Student: What stands out on this target is a leucine in an exposed loop, because several binder side chains crowd around it. The target is the dinitrogenase iron-molybdenum cofactor biosynthesis domain-containing protein from Arcobacteraceae, and the binder is an antibody Fv.
Target sequence: MLRVVFPTNQKMSYLSVLESNFEESEYLTVLDLNGQNISDVQIIKNPHPNSAFEIVNECKQERFGVLILPENEELPLSELKKSGVSVFLTDSKKTVLDTYSDFINDKLHKLS
Starting heavy and light variable domains: VH: EVQLQESGPSLVKPSQTLSLTCSVTGDSHIILLVSWIRKFPGNKLEYMGYILPNGEIFYHPSLKSRISITRDTSKNQYYLQLNSVTTEDTATYYCASGPLYVWGAGTTVTVSS VL: DIVLTQSPATLSVTPGDSVSLSCRASQSVGSVLHWYQQKSHESPRLLIKYADDLESGIPSRFSGSGSGTDFTLSINSVETEDFGMYFCQQSSANPFTFGGGTKLEIK

Computed backbone of the complex, before any changes:
Amino acid sequence: MLRVVFPTNQKMSYLSVLESNFEESEYLTVLDLNGQNISDVQIIKNPHPNSAFEIVNECKQERFGVLILPENEELPLSELKKSGVSVFLTDSKKTVLDTYSDFINDKLHKLS
Amino acid sequence: EVQLQESGPSLVKPSQTLSLTCSVTGDSHIILLVSWIRKFPGNKLEYMGYILPNGEIFYHPSLKSRISITRDTSKNQYYLQLNSVTTEDTATYYCASGPLYVWGAGTTVTVSS
Amino acid sequence: DIVLTQSPATLSVTPGDSVSLSCRASQSVGSVLHWYQQKSHESPRLLIKYADDLESGIPSRFSGSGSGTDFTLSINSVETEDFGMYFCQQSSANPFTFGGGTKLEIK
Repeated sequence: MLRVVFPTNQKMSYLSVLESNFEESEYLTVLDLNGQNISDVQIIKNPHPNSAFEIVNECKQERFGVLILPENEELPLSELKKSGVSVFLTDSKKTVLDTYSDFINDKLHKLS
Repeated sequence: EVQLQESGPSLVKPSQTLSLTCSVTGDSHIILLVSWIRKFPGNKLEYMGYILPNGEIFYHPSLKSRISITRDTSKNQYYLQLNSVTTEDTATYYCASGPLYVWGAGTTVTVSS
Repeated sequence: DIVLTQSPATLSVTPGDSVSLSCRASQSVGSVLHWYQQKSHESPRLLIKYADDLESGIPSRFSGSGSGTDFTLSINSVETEDFGMYFCQQSSANPFTFGGGTKLEIK
């Protein structure tokens, strides 16, 4: 099961608009995937990890596989890649649902 | 690709329940969010509510006491039920995919005795 | 509820004119504002999403701009097929709302 993660400030599920980056987001909106089908959506309070180690550890604990954000943020890309976490950039103006549609249609820019 | 079509009665009596079906066809690999919208005489549009891909539902607060949105994912059909209708519910009713990307053809419902 | 106010209510033009349609929100919607066209006896058709993102298949003479509370739909060199109703719609906050529409008609 693949988990795709978006930085958000709203609690409108699929219709929450992405926040600029994870550092500034109050929540994480997480899509649980079974193949290309979404099986669940979760809204998690952002724990705001303080280091590259804590970021990678959070991704391992939560089994996050993909991070999608509108603006490039200083993420530990090498360590995330080693842990099986992919990072993509998108347009900050879109909802989780629209951004996910772009992701499955290969319209996003992959950083890692 | 995705096509939506509304069906149901064109005439409903006051105090009865309006029931409509939205049938979705075409390429359905995309995650569907289905919305119900109505257009009143005079070109005023009202967003009635929506059902999310996981089944969670939002209703417009003014309709919350009388509206029900449901679905049958095996038939790819979405249903609108509006109870206790009045002549003020006379409108063209639409279903739409996503946040309003593709709209059905619409079905005009008149509430009249 | 976020009220969207469209102006003018009616805009009479000759084909070839360039026009701008206004949508003002009662509170900020960021960029989560969409534009639709509806011709007589047809369903609404998405033109612009997220203020300025032109929908695939829509002619490039259509464009959108704005953020926050003030939004504009522009049509460069109106064609006869462009006459009809234009609505803005916000999906920044529940309940989602529509503007009252602008009728674009032939002079």
Which leucine is it, and what surrounds it?

Tutor: It is the target's Leu15. H:Leu33, H:Tyr50, H:Leu52, H:Pro99 and L:Phe96 all pack against it. The heavy chain also reaches the target's Tyr14, Ile38, Leu97 and Tyr100, while the light chain covers Val17 and a polar stretch, Lys93 to Thr95. H: and L: mark binder residues, counted straight along each chain; residues without a prefix belong to the target. Structures and outcomes alike are computed, not measured, so real binding may differ.

Student: Start with L:valine 32 to phenylalanine. This first light-chain loop residue packs on Val17. How does the variant fare against the working design?

Tutor: It is predicted to fare far worse, so valine stays. The model finds no placement it can trust, which leaves no new contacts to read. The likely problem is size: phenylalanine is much bulkier than valine.

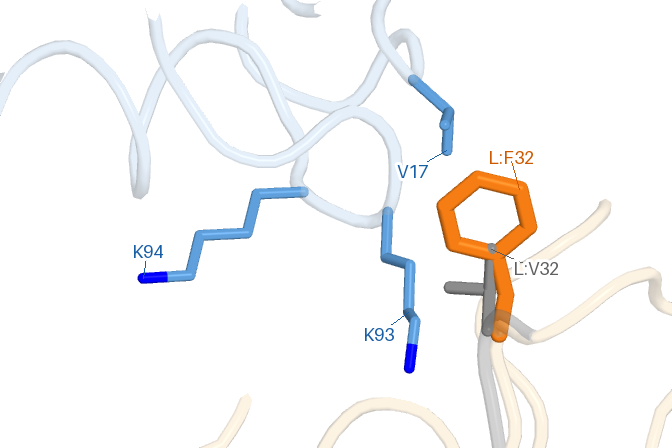
L:valine 32 to phenylalanine near the target's Val17, Lys93 and Lys94, with the old side chain gray, the new one orange and the target's residues blue. The close-ups each come from a single predicted structure, whose polar contacts are dashed; the text follows the consensus of the predictions, so the two can differ.

Student: Next is L:tyrosine 50 to tryptophan, in the second light-chain loop. The tyrosine packs on Lys93, Lys94 and Thr95, and hydrogen-bonds to Asp98 and the backbone of Thr95. What does the replacement do to affinity?

Tutor: It is expected to reduce it by a large margin, and the working design is unchanged. Again the modelled complex is too uncertain to show what tryptophan touches. Its larger ring system may simply not fit where tyrosine does.

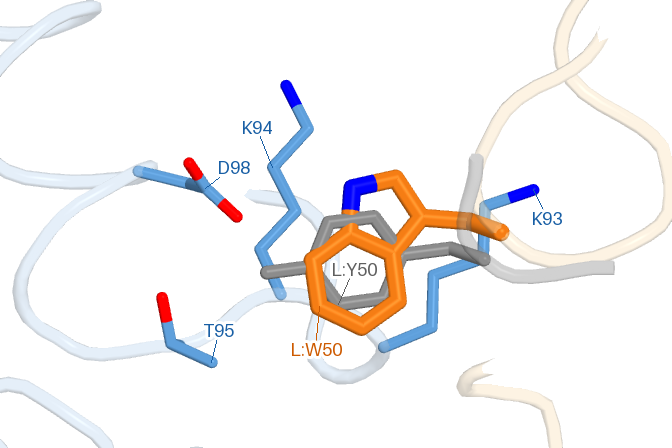
L:tyrosine 50 to tryptophan beside the target's Lys93, Lys94, Thr95 and Asp98.

Student: On the heavy chain, H:isoleucine 31 to lysine changes a first-loop residue that packs on Ile38 and Tyr100. Could I order it without worrying about losing binding?

Tutor: Yes, binding is predicted to hold about steady, though with no gain to justify carrying it forward. Lysine makes no lasting contact with the target. That suggests the isoleucine's greasy contacts add little here.

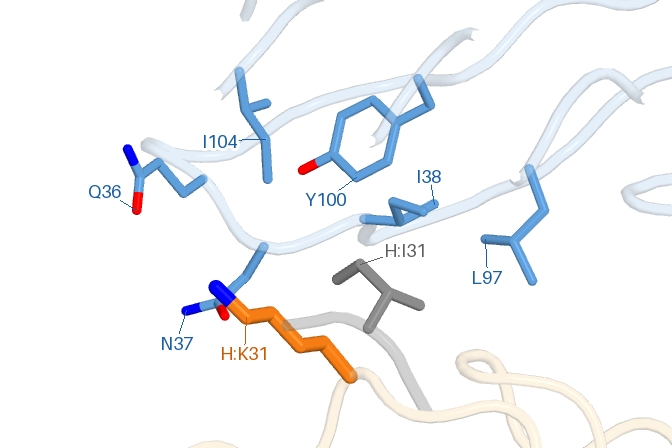
H:isoleucine 31 to lysine near the target's Ile38, Leu97 and Tyr100.

Student: Back to the light chain for L:tyrosine 50 to arginine, at the residue that meets Lys93, Lys94, Thr95 and Asp98. Does it make the binder stickier?

Tutor: No, much less sticky, by prediction, so tyrosine remains. No dependable arrangement emerges for the arginine. A positive charge brought towards two lysines is a plausible cause, since like charges repel.

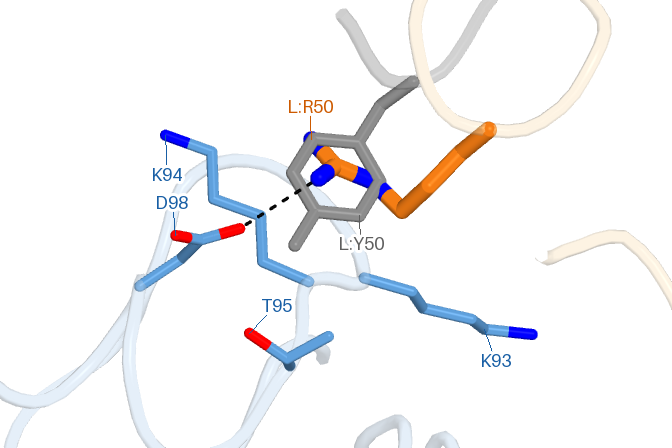
L:tyrosine 50 to arginine beside the target's Lys93, Lys94, Thr95 and Asp98.

Student: H:tyrosine 50 sits in the second heavy-chain loop and packs on Leu15. Following its replacement, H:tyrosine 50 to aspartate, how does the binder compare with the working design?

Tutor: It is expected to bind worse, and the replacement is dropped. Aspartate makes only slight contact with Leu15. Nearby, L:Asn94 gains packing on Met12, while L:Phe96 loses Met12 and L:Tyr50 loses Thr95. A small, charged side chain is probably a poor partner for a greasy leucine.

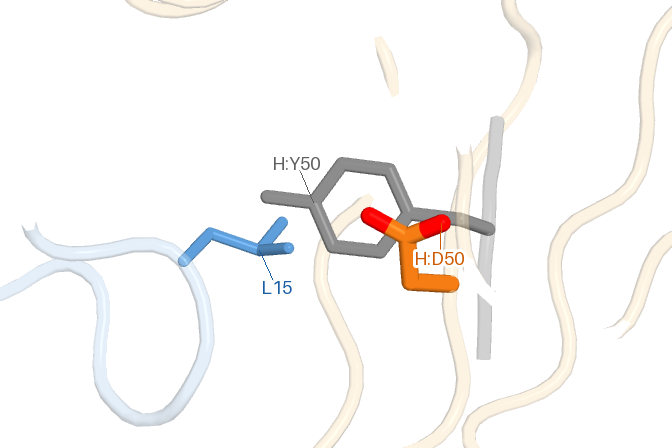
H:tyrosine 50 to aspartate facing the target's Leu15.

Student: Then take a gentler change at the same place, H:tyrosine 50 to phenylalanine, which keeps the ring but drops the hydroxyl. The tyrosine's listed contact is still Leu15. How does this variant fare?

Tutor: Worse than the working design, according to the prediction, so tyrosine is kept. Phenylalanine still packs on Leu15, and H:His29 even gains a hydrogen bond to Gln36, but L:Phe96 loses Met12. The hydroxyl may matter, yet the contacts don't show how.

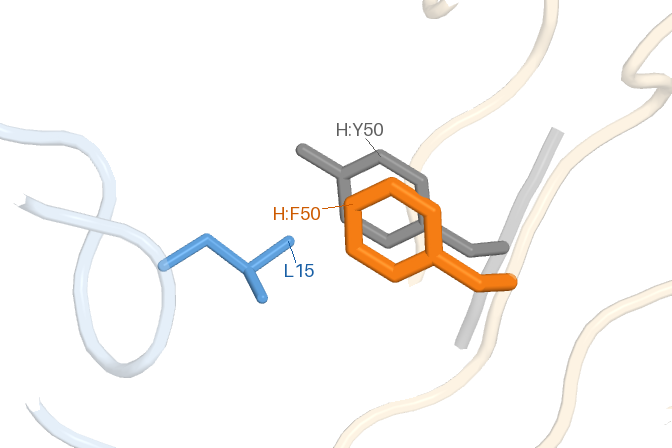
H:tyrosine 50 to phenylalanine facing the target's Leu15.

Student: L:valine 32, the one on Val17, could also become a tyrosine. What does L:valine 32 to tyrosine do to affinity?

Tutor: It is predicted to reduce it, and valine stays. Locally the new residue looks busy: it packs on Gln10 and Val17 and hydrogen-bonds to Glu19. But L:Tyr50 moves onto Val17 and gives up Lys94 and Thr95, including its bond to the Thr95 backbone. The bulky ring probably disturbs its neighbor, a cost its own contacts don't repay.

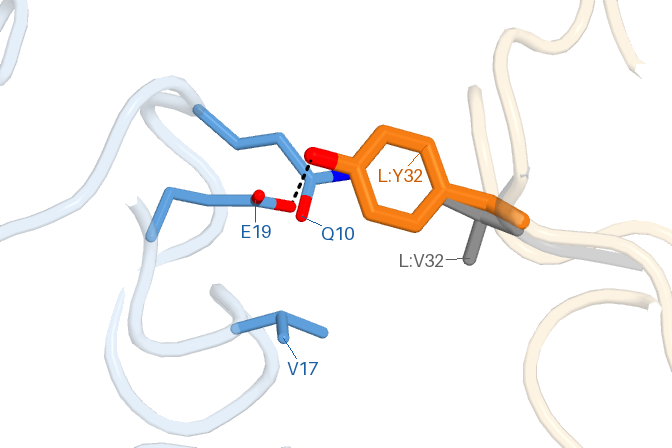
L:valine 32 to tyrosine near the target's Gln10, Val17 and Glu19.

Student: H:asparagine 54, in the second heavy-chain loop, packs on Tyr14. Can I order H:asparagine 54 to leucine without worrying about binding?

Tutor: Yes, it should hold about steady in the model, but the working design keeps asparagine. Leucine trades Tyr14 for Ile38 and Asp40. Ile38 suits a greasy side chain and charged Asp40 does not, which may be why nothing is gained overall.

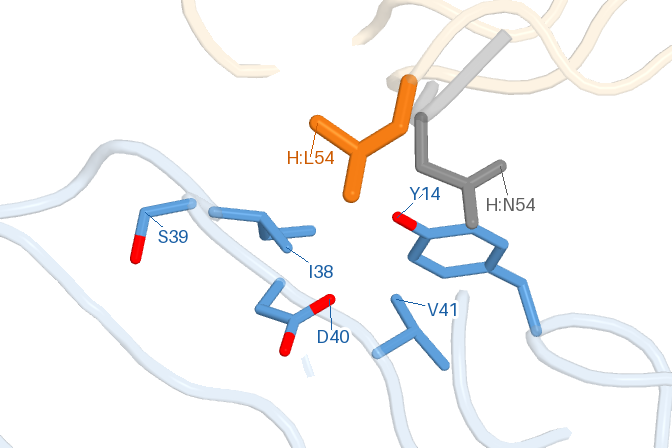
H:asparagine 54 to leucine near the target's Tyr14, Ile38 and Asp40.

Student: In the third heavy-chain loop, H:tyrosine 101 packs on Asp98 and hydrogen-bonds to it. Does H:tyrosine 101 to leucine make the binder stickier?

Tutor: No, about equally sticky, as predicted, so it isn't adopted. Leucine can't replace that side-chain hydrogen bond, and it makes no steady contact with the target. The Asp98 interaction therefore seems to contribute little by itself.

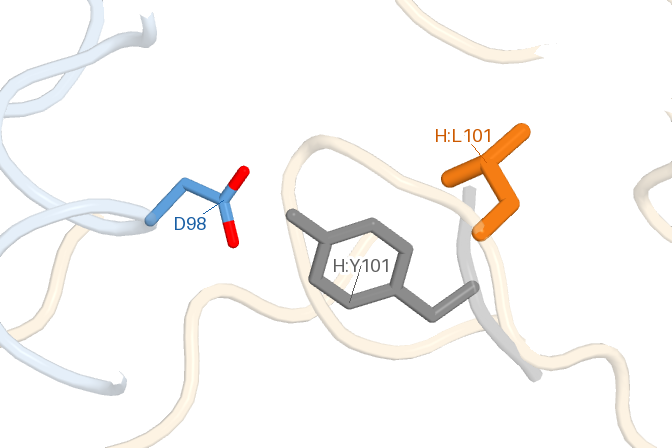
H:tyrosine 101 to leucine near the target's Asp98.

Student: Now L:tyrosine 50 to histidine, at the position that covers Lys93, Lys94 and Thr95 and bonds to Asp98. Following that, how does the binder compare?

Tutor: It is expected to bind worse than the working design, which keeps its tyrosine. Histidine packs on Val17 and Lys93 and hydrogen-bonds to the Lys93 backbone, but the links to Lys94, Thr95 and Asp98 are gone. Its smaller, more polar ring probably covers this patch less well.

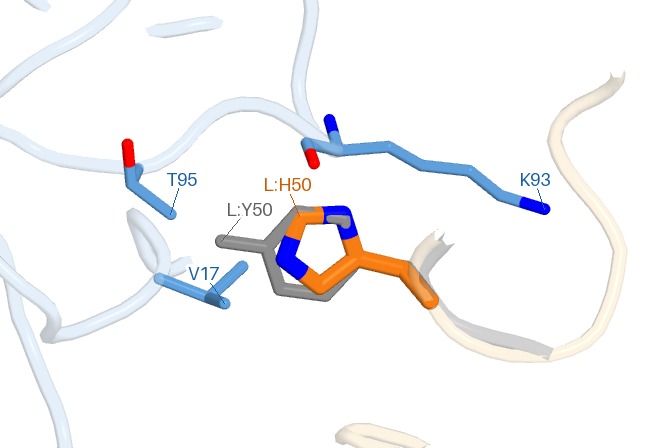
L:tyrosine 50 to histidine near the target's Val17, Lys93 and Thr95.

Student: L:aspartate 53 is in the same loop but has no steady contact with the target. How does L:aspartate 53 to tryptophan fare?

Tutor: Worse than the working design, by prediction, so aspartate stays. Tryptophan does gain contacts, packing on Asp91 and Lys93. Those contacts don't explain the loss; one possibility is that so large a side chain strains the surrounding fit.

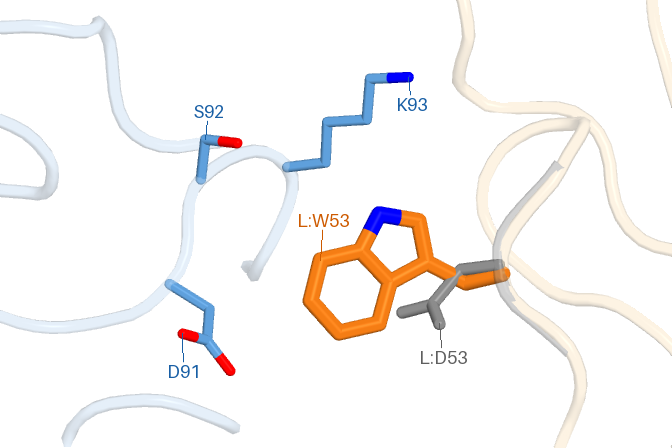
L:aspartate 53 to tryptophan near the target's Asp91, Ser92 and Lys93.

Student: One more at L:tyrosine 50: to phenylalanine, which lacks the hydroxyl. The tyrosine bonds to Asp98 and the Thr95 backbone, besides packing on Lys93, Lys94 and Thr95. What happens to affinity?

Tutor: The prediction leaves it about where it was, and tyrosine is retained. Phenylalanine packs on Val17, Lys93 and Thr95 without the hydrogen bonds. An aromatic ring of this size seems to matter more here than the hydroxyl.

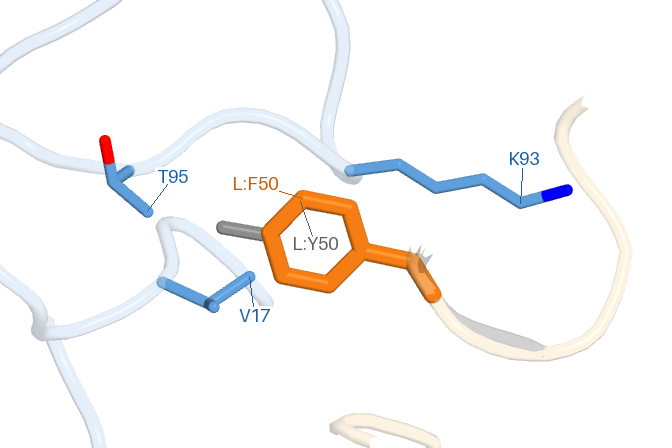
L:tyrosine 50 to phenylalanine near the target's Val17, Lys93 and Thr95.

Student: H:leucine 33, in the first heavy-chain loop, packs on Leu15 and Leu97. Can I order H:leucine 33 to aspartate without losing binding?

Tutor: No, binding likely drops, and by a lot in the model. Leucine stays. The predicted complex loses its definition, so aspartate's surroundings can't be described. A negative charge placed against two leucines is the likely fault.

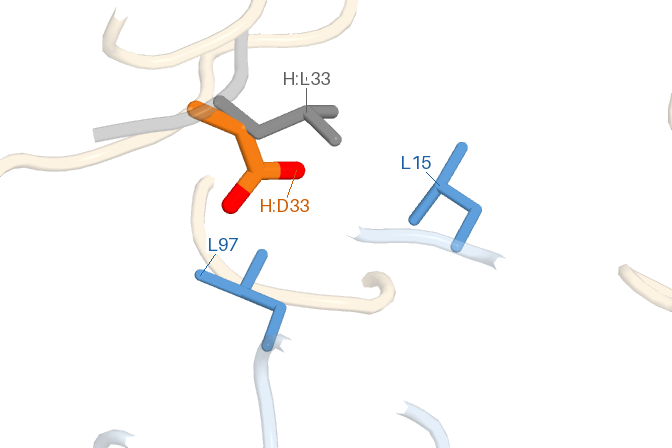
H:leucine 33 to aspartate near the target's Leu15 and Leu97.

Student: H:proline 53, in the second heavy-chain loop, packs on Tyr14. Does H:proline 53 to leucine make the binder stickier?

Tutor: Yes, stickier, by prediction, and leucine 53 enters the working design. Its backbone now hydrogen-bonds to Tyr14. Neighboring H:Leu32 also forms a backbone hydrogen bond to Tyr14 and packs on Leu97 and Tyr100, while H:Asn54 lets go of Tyr14. Proline restricts the backbone, so removing it may let this region settle better.

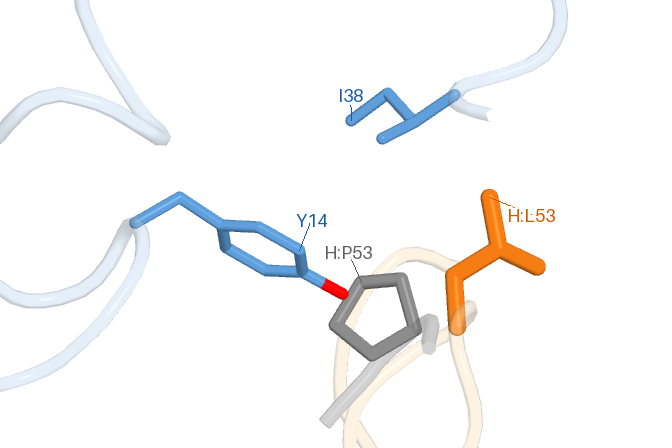
H:proline 53 to leucine near the target's Tyr14 and Ile38.

Student: With leucine 53 in place, consider H:leucine 52 to histidine. The old residue packs on Tyr14 and Leu15. Following this replacement, how does the binder compare?

Tutor: It is predicted to bind far worse than the working design, so H:Leu52 stays. Once more, the model can't place the interface convincingly. Histidine is more polar than leucine and probably suits this greasy surface poorly.

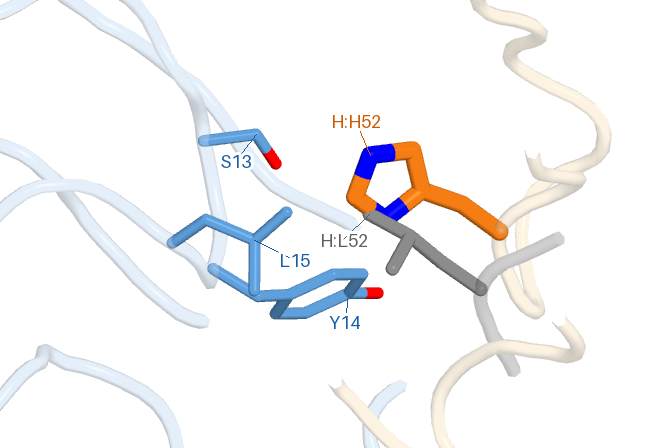
H:leucine 52 to histidine near the target's Ser13, Tyr14 and Leu15.

Student: L:glycine 30, in the first light-chain loop, has no side chain to speak of and no steady contact with the target. How does L:glycine 30 to arginine fare?

Tutor: It is expected to fare better, and arginine 30 joins leucine 53 in the working design. The arginine forms a salt bridge with Glu19 and hydrogen-bonds to the backbones of Leu18 and the target's Ser92. H:Leu32 loses Tyr100 along the way. The attraction between arginine and Glu19 is the likely benefit.

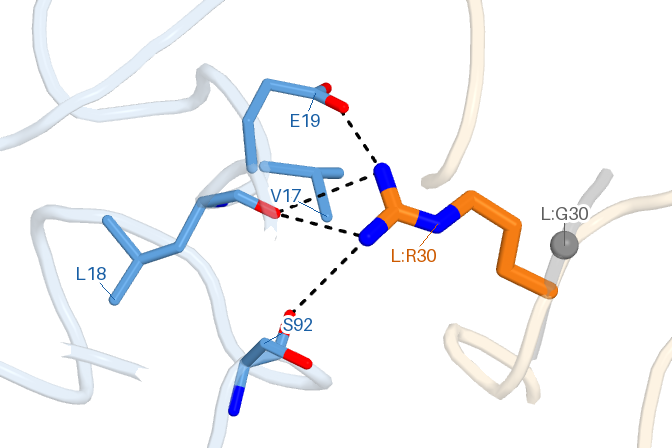
L:glycine 30 to arginine near the target's Leu18, Glu19 and Ser92.

Student: In the third light-chain loop, L:serine 92 makes a backbone hydrogen bond to Gln10. What does L:serine 92 to tyrosine do to affinity?

Tutor: It is predicted to raise it, so tyrosine 92 is carried forward too. The backbone bond to Gln10 survives, and the residue now packs on Val17. A large aromatic side chain offers greasy surface that serine lacks, which probably helps.

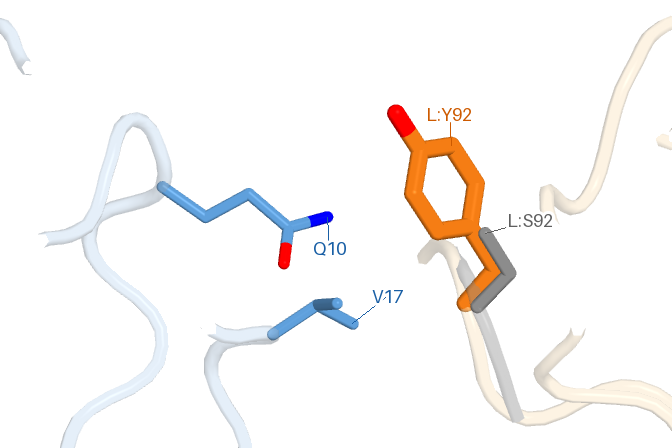
L:serine 92 to tyrosine near the target's Gln10 and Val17.

Student: So where does the working design end up?

Tutor: With three replacements: H:proline 53 to leucine, L:glycine 30 to arginine and L:serine 92 to tyrosine. This is the best design overall, predicted to bind far better than the start, with a confidently modelled interface.
Final heavy and light variable domains: VH: EVQLQESGPSLVKPSQTLSLTCSVTGDSHIILLVSWIRKFPGNKLEYMGYILLNGEIFYHPSLKSRISITRDTSKNQYYLQLNSVTTEDTATYYCASGPLYVWGAGTTVTVSS VL: DIVLTQSPATLSVTPGDSVSLSCRASQSVRSVLHWYQQKSHESPRLLIKYADDLESGIPSRFSGSGSGTDFTLSINSVETEDFGMYFCQQSYANPFTFGGGTKLEIK

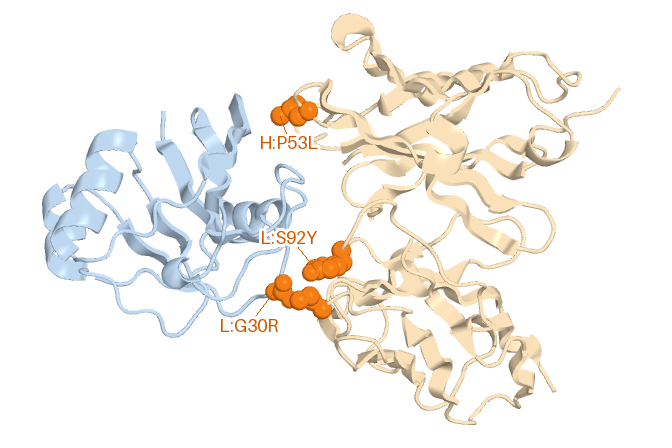
The whole final complex, with the target pale blue, the binder pale orange and the side chains that differ from the start shown as orange spheres.

Student: What does this target want from a binder, then?

Tutor: On the heavy chain, the predictions favor a greasy core around Leu15 and Tyr14. Leucine suits H:33 and H:52, where aspartate and histidine respectively look very costly. H:50 favors tyrosine: aspartate and even phenylalanine do worse, though the reason for the second is unclear. At H:53, leucine is preferred to proline, and in the final model it also packs on Ile38.

Student: And the light chain?

Tutor: It favors an arginine at L:30 to meet Glu19, and a tyrosine at L:92 to cover Val17. L:32 should stay small, since both aromatic replacements for valine do worse. L:50 wants a single ring like that of tyrosine or phenylalanine; tryptophan, arginine and histidine all lose ground there. At L:53, aspartate is safer than tryptophan.

Student: Which positions leave some freedom?

Tutor: H:31, H:54 and H:101 each tolerate the one replacement tried, at least in the starting design. The broader caution is that new contacts aren't enough: tyrosine at L:32 and tryptophan at L:53 both gain some, yet are predicted to bind worse. The predictions favor keeping the greasy center intact and adding charge or aromatic surface at the edge, where the target offers a matching partner.